User: The target is a carrier domain-containing protein from Bacillota, possibly just one domain of it.

Target sequence: MQDLLQELESHIRTRYEIEEDDDDFTVDVHLFDYGYIDSIGATALIAHIEKTYGIAVTNQDLMLYPMNTVREIATFIHTKKGA

Starting nanobody: QVQLVESGGGLVQAGGSLRLSCAASGLTFSDYDAAWFRRAPGKEREFVAAIMRIIEWPYYADSVKGRFTISRDHAKNTVSLQMNSLRPEDTAVYYCAAVSVTGGRRRRLINRVAYWGQGTRVTVSA

Folding the sequences together gives this model.
Amino acid sequence: MQDLLQELESHIRTRYEIEEDDDDFTVDVHLFDYGYIDSIGATALIAHIEKTYGIAVTNQDLMLYPMNTVREIATFIHTKKGA
Amino acid sequence: QVQLVESGGGLVQAGGSLRLSCAASGLTFSDYDAAWFRRAPGKEREFVAAIMRIIEWPYYADSVKGRFTISRDHAKNTVSLQMNSLRPEDTAVYYCAAVSVTGGRRRRLINRVAYWGQGTRVTVSA
């Protein structure tokens, strides 16, 4: 779980060019409300998750599981892989 | 002329439900992310719920998740907000919004709104 959080945070910081001095960015920030990831970026994030972790992210998953933060995404991945 | 027109607001007792609707004219809502924002008396406008255009991903503010459900009807060019288990702190003017799908990185969602509705008042009494 902790390794997964670090991997996801690092990927998101790099892919979406989040600056080191951005005091608002944490693993618990709402990625979409705060504008770190827009609608196009969200599509790329889903593709990354499916490819990197070998899981499917279905429309039902998006409706059932909150995935608004790095921690929530990590929890979803852990649940899917640990099932 | 672009218009977003909200309906369904009103007075309801705590624990009750309301369904808000937003009809768009002069734009195709399916070209945008759809969102609801609210402004409580004496407070700033805050994010409530949104649904992404591209993957139909709904997402919510922490204060409403589990209680509110956003949905969109592309054929009717409308977006709706089902509000259940209402609380007095949900009292606000609720605004429908069309949000740009691109160009918003590092900008708060509210600052990417292209078009606003006029608002519909929801009052939740204790």

Where does the nanobody sit?

Reply: On a largely helical site that combines the target's hydrophobic F32, I40, I46, L62 and M63 with its polar H30, D33 and S39. Numbering is sequential along each chain, with no antibody scheme. All structures and binding changes here come from computed predictions of each mutant's interface, not from measurements.

User: How does binding shift, if at all, with P58L?

Reply: It is predicted to shift downward. P58 in CDR2 rests against target M63, and so does leucine. The contacts don't explain the drop, though proline's rigidity may help shape the loop.

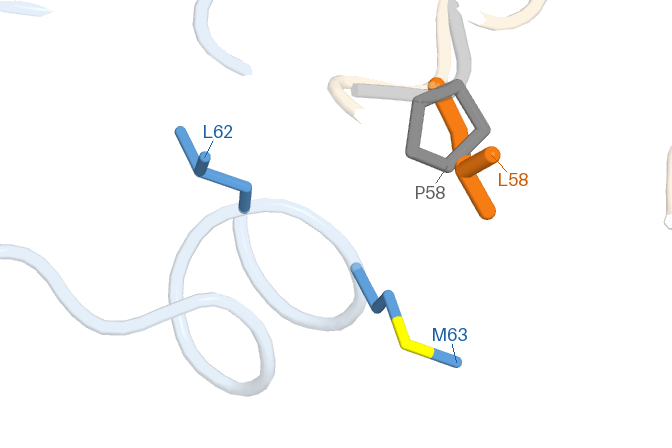
P58L beside target L62 and M63, with the old side chain gray, the new one orange and target residues blue. These views use one predicted model apiece and draw its polar contacts as dashes; the description keeps to bonds found in a majority of the models.

User: Where does R106G land relative to the parent sequence?

Reply: About on par in predicted binding, so it isn't kept. R106 in CDR3 hydrogen-bonds to the target's E17 backbone and touches its I18. Glycine gives up both but retains a backbone hydrogen bond to target G35, suggesting the side chain is dispensable.

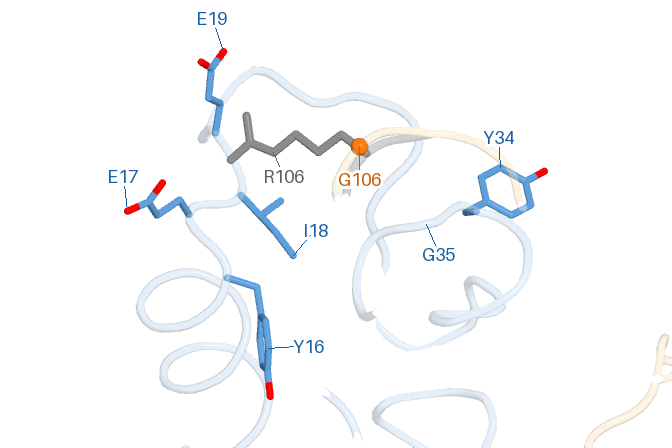
R106G near target E17, I18 and G35.

User: Is the mutant with R53K, T102I and R108A a gain, a loss or neutral?

Reply: A predicted loss. Position 53 in CDR2 still grazes target S39, and 102 in CDR3 still meets target I40. Alanine at 108, also in CDR3, loses arginine's salt bridge and hydrogen bond to target D33 and most of its packing against D33 and Y34. That is a plausible cause, but it isn't isolated.

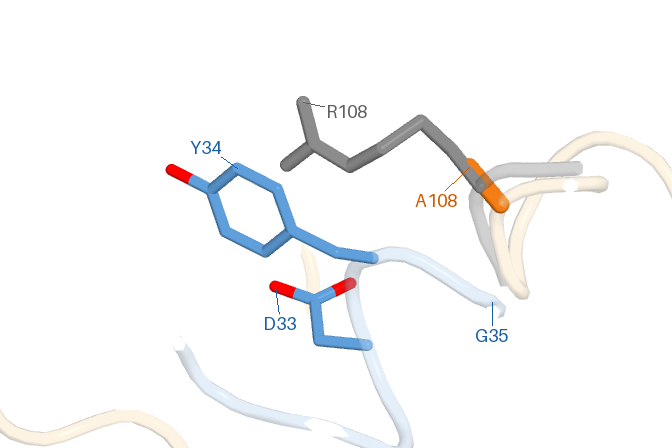
R108A beside target D33, Y34 and G35.

User: Would R106N be a gain or a loss?

Reply: Neither, by prediction. Like glycine, asparagine drops the contacts with target E17 and I18 while holding the backbone bond to G35.

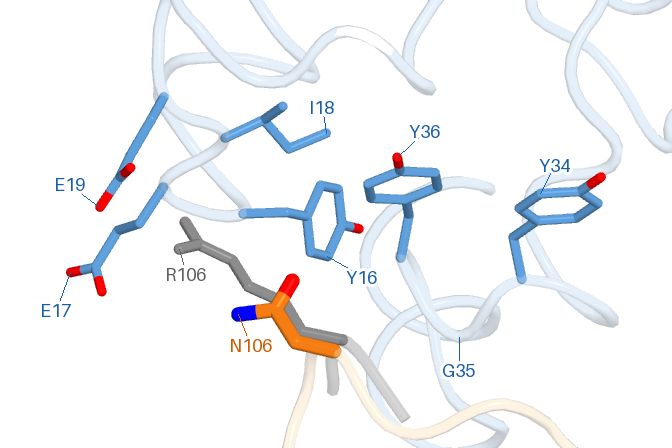
R106N near target E17, I18 and G35.

User: How does binding shift with I55Q, V101N and R106I?

Reply: Sharply downward in the prediction. In the parent sequence, I55 skims the target around T43 and L62, V101 skims D38 to I40, and R106 bonds to E17 and G35. The mutant can't be placed reliably on the target, so its contacts are unknown and no single change can be blamed.

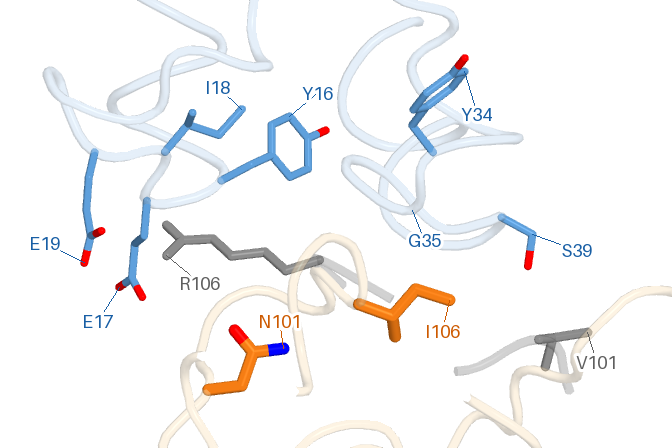
R106I and V101N with target E17, G35 and S39.

User: Where does I54L land?

Reply: Level with the parent sequence in modelled binding. Either side chain at this CDR2 position lies against target S39 and I40, as suits two similar hydrophobic residues. Isoleucine stays.

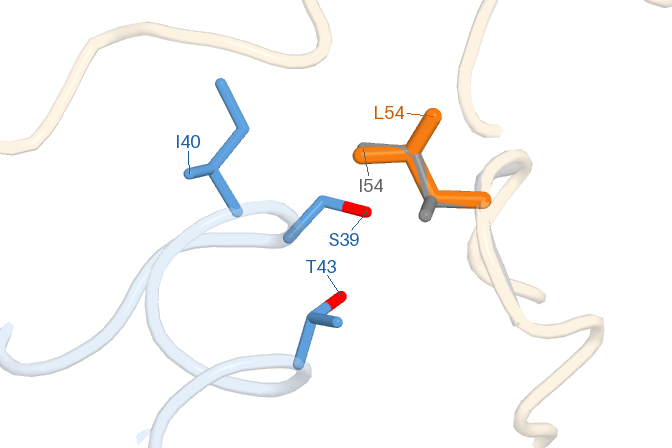
I54L beside target S39, I40 and T43.

User: How would you label E56P, G103S and R106G together?

Reply: A predicted gain, and all three enter the parent sequence. E56 in CDR2 has no lasting target contact, whereas proline meets target N59 and may stiffen the loop. Position 103 still only brushes target D38, and G106 keeps the G35 bond. Binder Y60 adds a backbone hydrogen bond to target N68, while binder T102 leaves I40. Since R106G alone is neutral, the benefit probably involves the other changes.

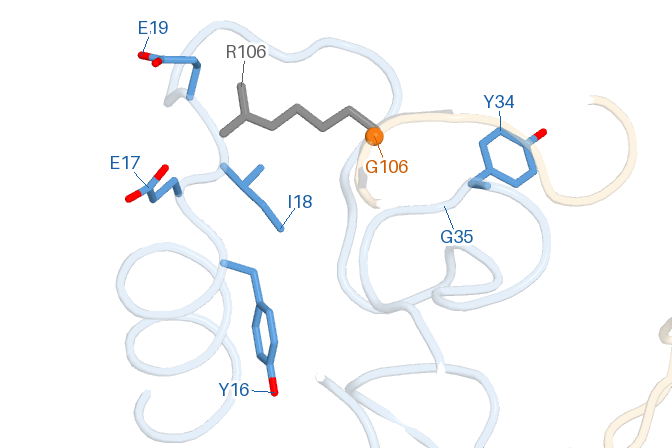
R106G with target E17, I18, Y34 and G35.

User: Would P58Y be a gain or a loss?

Reply: A large predicted loss. Tyrosine touches target M63 just as proline does. With leucine also falling short, the position seems to need proline's shape more than extra bulk.

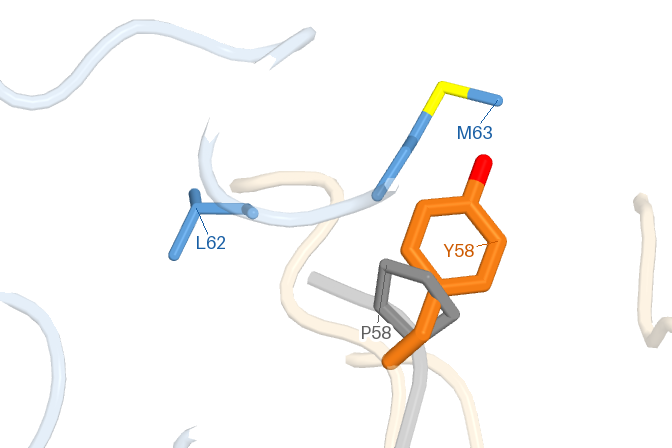
P58Y beside target L62 and M63.

User: Does binding shift with R53A?

Reply: It is computed to shift upward, and A53 is carried forward. Neither residue makes a stable target contact here, but binder S103 gains a hydrogen bond to target D38. Removing the long, charged side chain may let the neighboring loops settle differently.

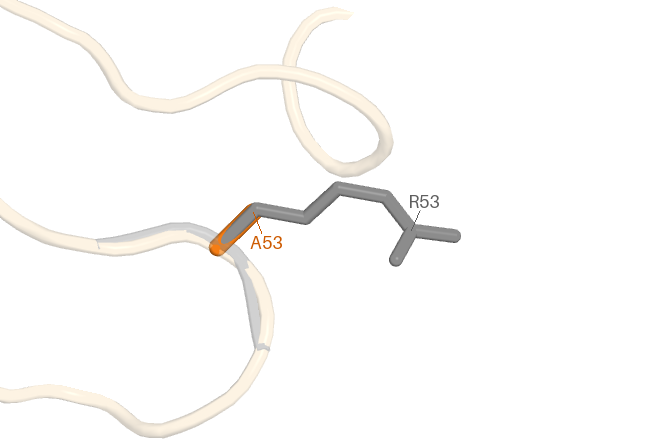
R53A, with no target residue near enough to draw.

User: Where does the mutant with I54N, Y59N and V101D land?

Reply: Below the parent sequence in predicted binding. Binder N54 gains a hydrogen bond to target S39 but loses isoleucine's packing against I40 and T43. Binder position 59 trades target H30 for N68 while keeping F32, and D101 brings a negative charge near target D38. Among other rearrangements, binder W57 leaves F32 and S103 loses its D38 bond. Lost packing and repulsion could both contribute.

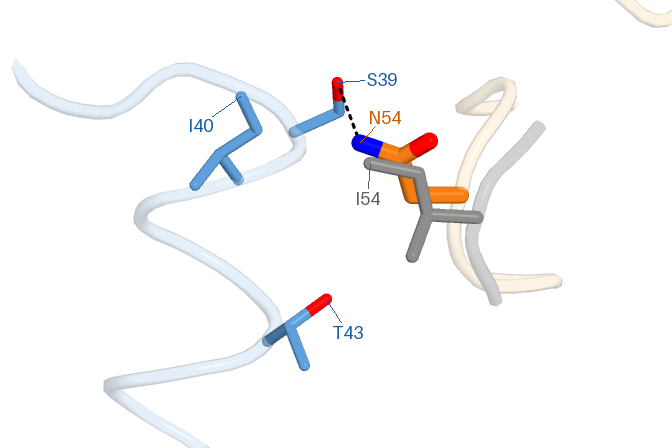
I54N beside target S39, I40 and T43.

User: Is R108S a gain, a loss or neutral?

Reply: A large predicted loss. Serine still touches target Y34 but loses the salt bridge, hydrogen bond and packing with target D33. Binder R105 also comes away from target Y36. This single change suggests that the acidic patch needs arginine's reach and positive charge.

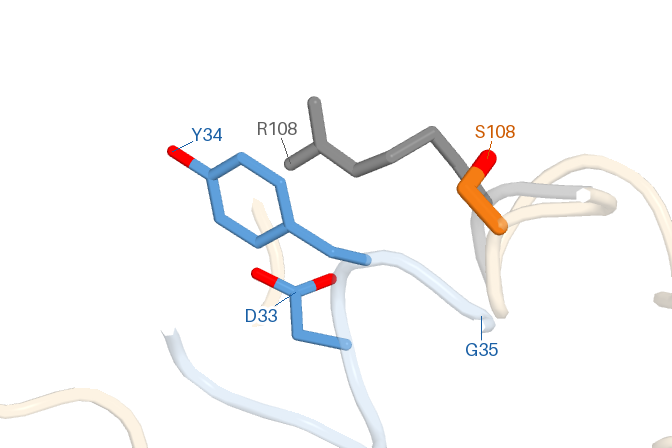
R108S beside target D33, Y34 and G35.

User: Would A34M help or hurt binding?

Reply: It is predicted to help, and M34 joins the parent sequence. This CDR1 position has no persistent target contact before or after. Binder R105 gains packing against target D38, while binder S103 and G104 lose their hydrogen bonds to it. The effect looks indirect, perhaps through packing within the nanobody.

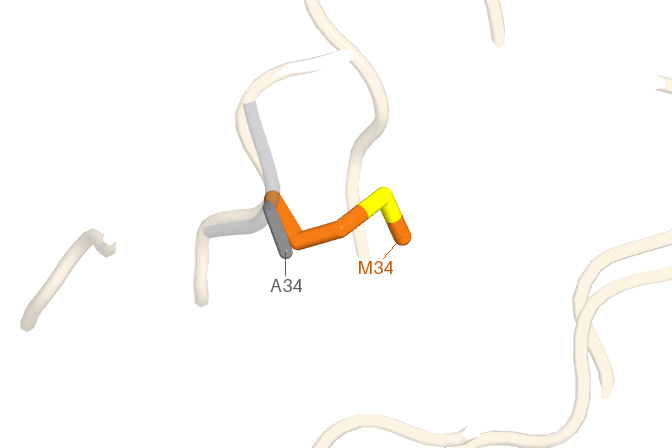
A34M, with no target residue close enough to show.

User: How does binding shift with G104K?

Reply: Downward, by prediction. Glycine lightly touches target D38, and lysine finds no steady partner despite its opposite charge. The contacts explain little, but CDR3 may need glycine's flexibility here.

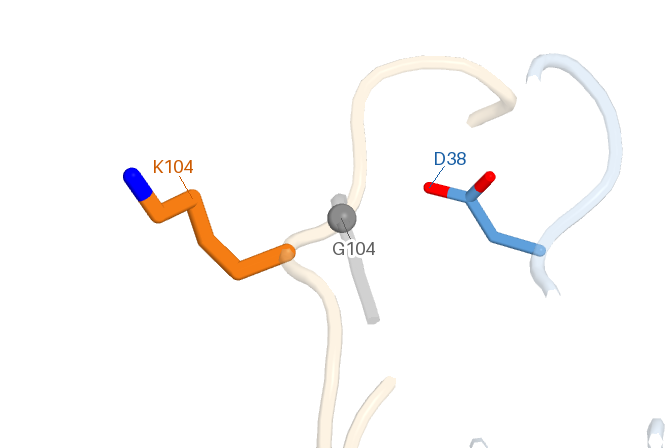
G104K near target D38.

User: Where does Y59T land?

Reply: Below the parent sequence in computed binding. The CDR2 tyrosine spans target H30 and F32, while threonine reaches only H30. Binder W57 also loses F32. Binder D33 and A50 pick up contact with F32, but apparently can't replace the aromatic rings.

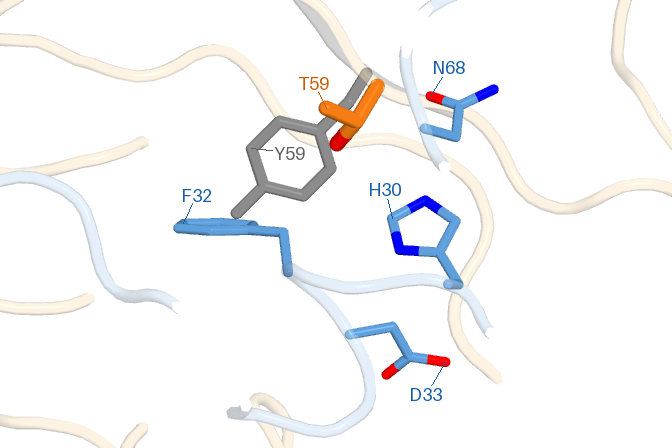
Y59T among target H30, F32, D33 and N68.

User: What label fits I54L, R105K and R108P together?

Reply: A predicted loss. L54 preserves the packing against target I40 and T43. K105 keeps arginine's salt bridge to target E17 and hydrogen bond to the Y16 backbone, but loses Y36. P108 gives up the bonds to target D33 and only grazes that patch. Given R108S, position 108 is the likeliest cause, though this mutant doesn't separate the three.

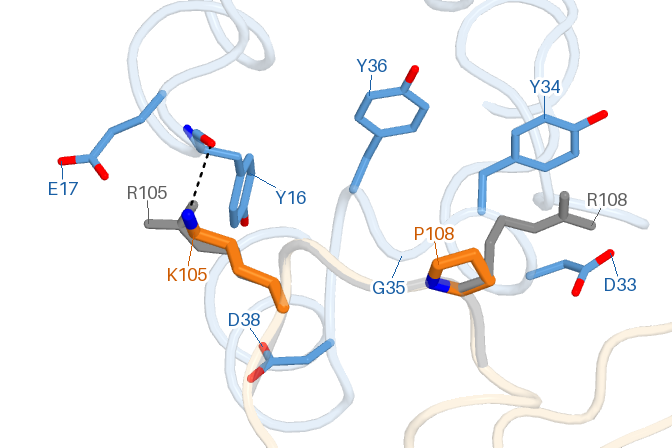
R105K and R108P with target Y16, E17, D33, Y34 and Y36.

User: Would G106Y be a gain or a loss?

Reply: A loss is predicted. The backbone bond to target G35 disappears, as does binder R105's contact with target Y36. Arginine, asparagine and glycine all keep that bond, so the broad, rigid ring may displace the loop.

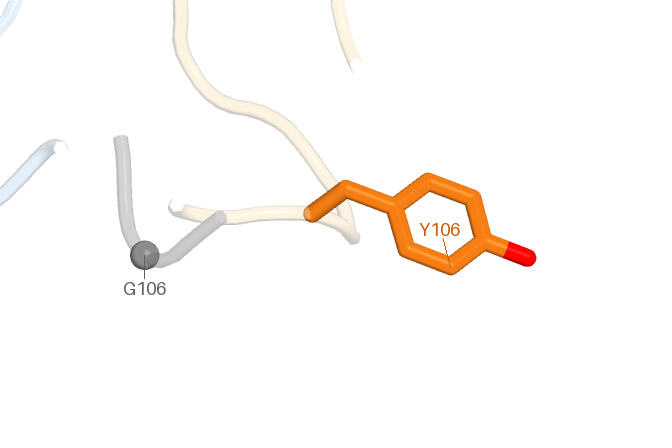
G106Y, with the old binder overlaid on the new pose and no target residue near enough to draw.

User: How does binding shift with M52Q?

Reply: Steeply downward in the prediction. M52 in CDR2 nestles against target F32, S39 and A42, which glutamine hardly touches. Binder Y60 also loses its bond to target N68, although binder I55 gains contact with I46. A polar amide seems a poor match for this mostly nonpolar spot.

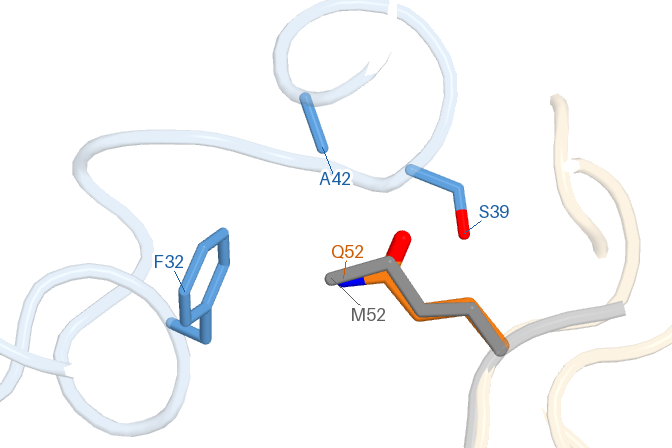
M52Q beside target F32, S39 and A42.

User: Which design comes out best overall?

Reply: The one carrying A34M, R53A, E56P, G103S and R106G. Its predicted binding is far better than the starting nanobody's, and its interface is modelled with confidence.

Final sequence: QVQLVESGGGLVQAGGSLRLSCAASGLTFSDYDMAWFRRAPGKEREFVAAIMAIIPWPYYADSVKGRFTISRDHAKNTVSLQMNSLRPEDTAVYYCAAVSVTSGRGRRLINRVAYWGQGTRVTVSA

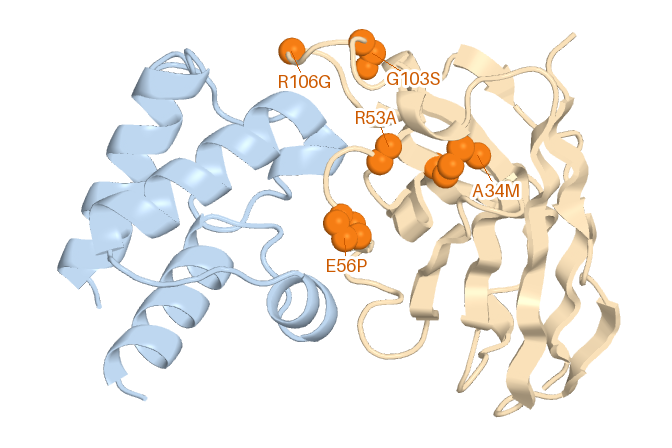
The final complex, with the target pale blue, the binder pale orange and the changed side chains as orange spheres.

User: What does this target want from a binder?

Reply: The predictions favor a hydrophobic CDR2, with M52, W57 and Y59 around target F32, isoleucine or leucine at 54 against target I40, and proline at 58 beside target M63. In CDR3 they favor arginine at 108 for target D33, alongside a positive residue at 105 facing target E17. Backbone hydrogen bonds link binder Y60 to H30 and N68, G106 to G35, and L109 to D33, while binder K65 pairs with target E72.

Away from direct contact, they favor alanine at 53 and methionine at 34. P56 and S103 are supported only as a group with G106. They disfavor glutamine at 52, small polar residues at 59, lysine at 104, tyrosine at 106, and every tested replacement of P58 or R108.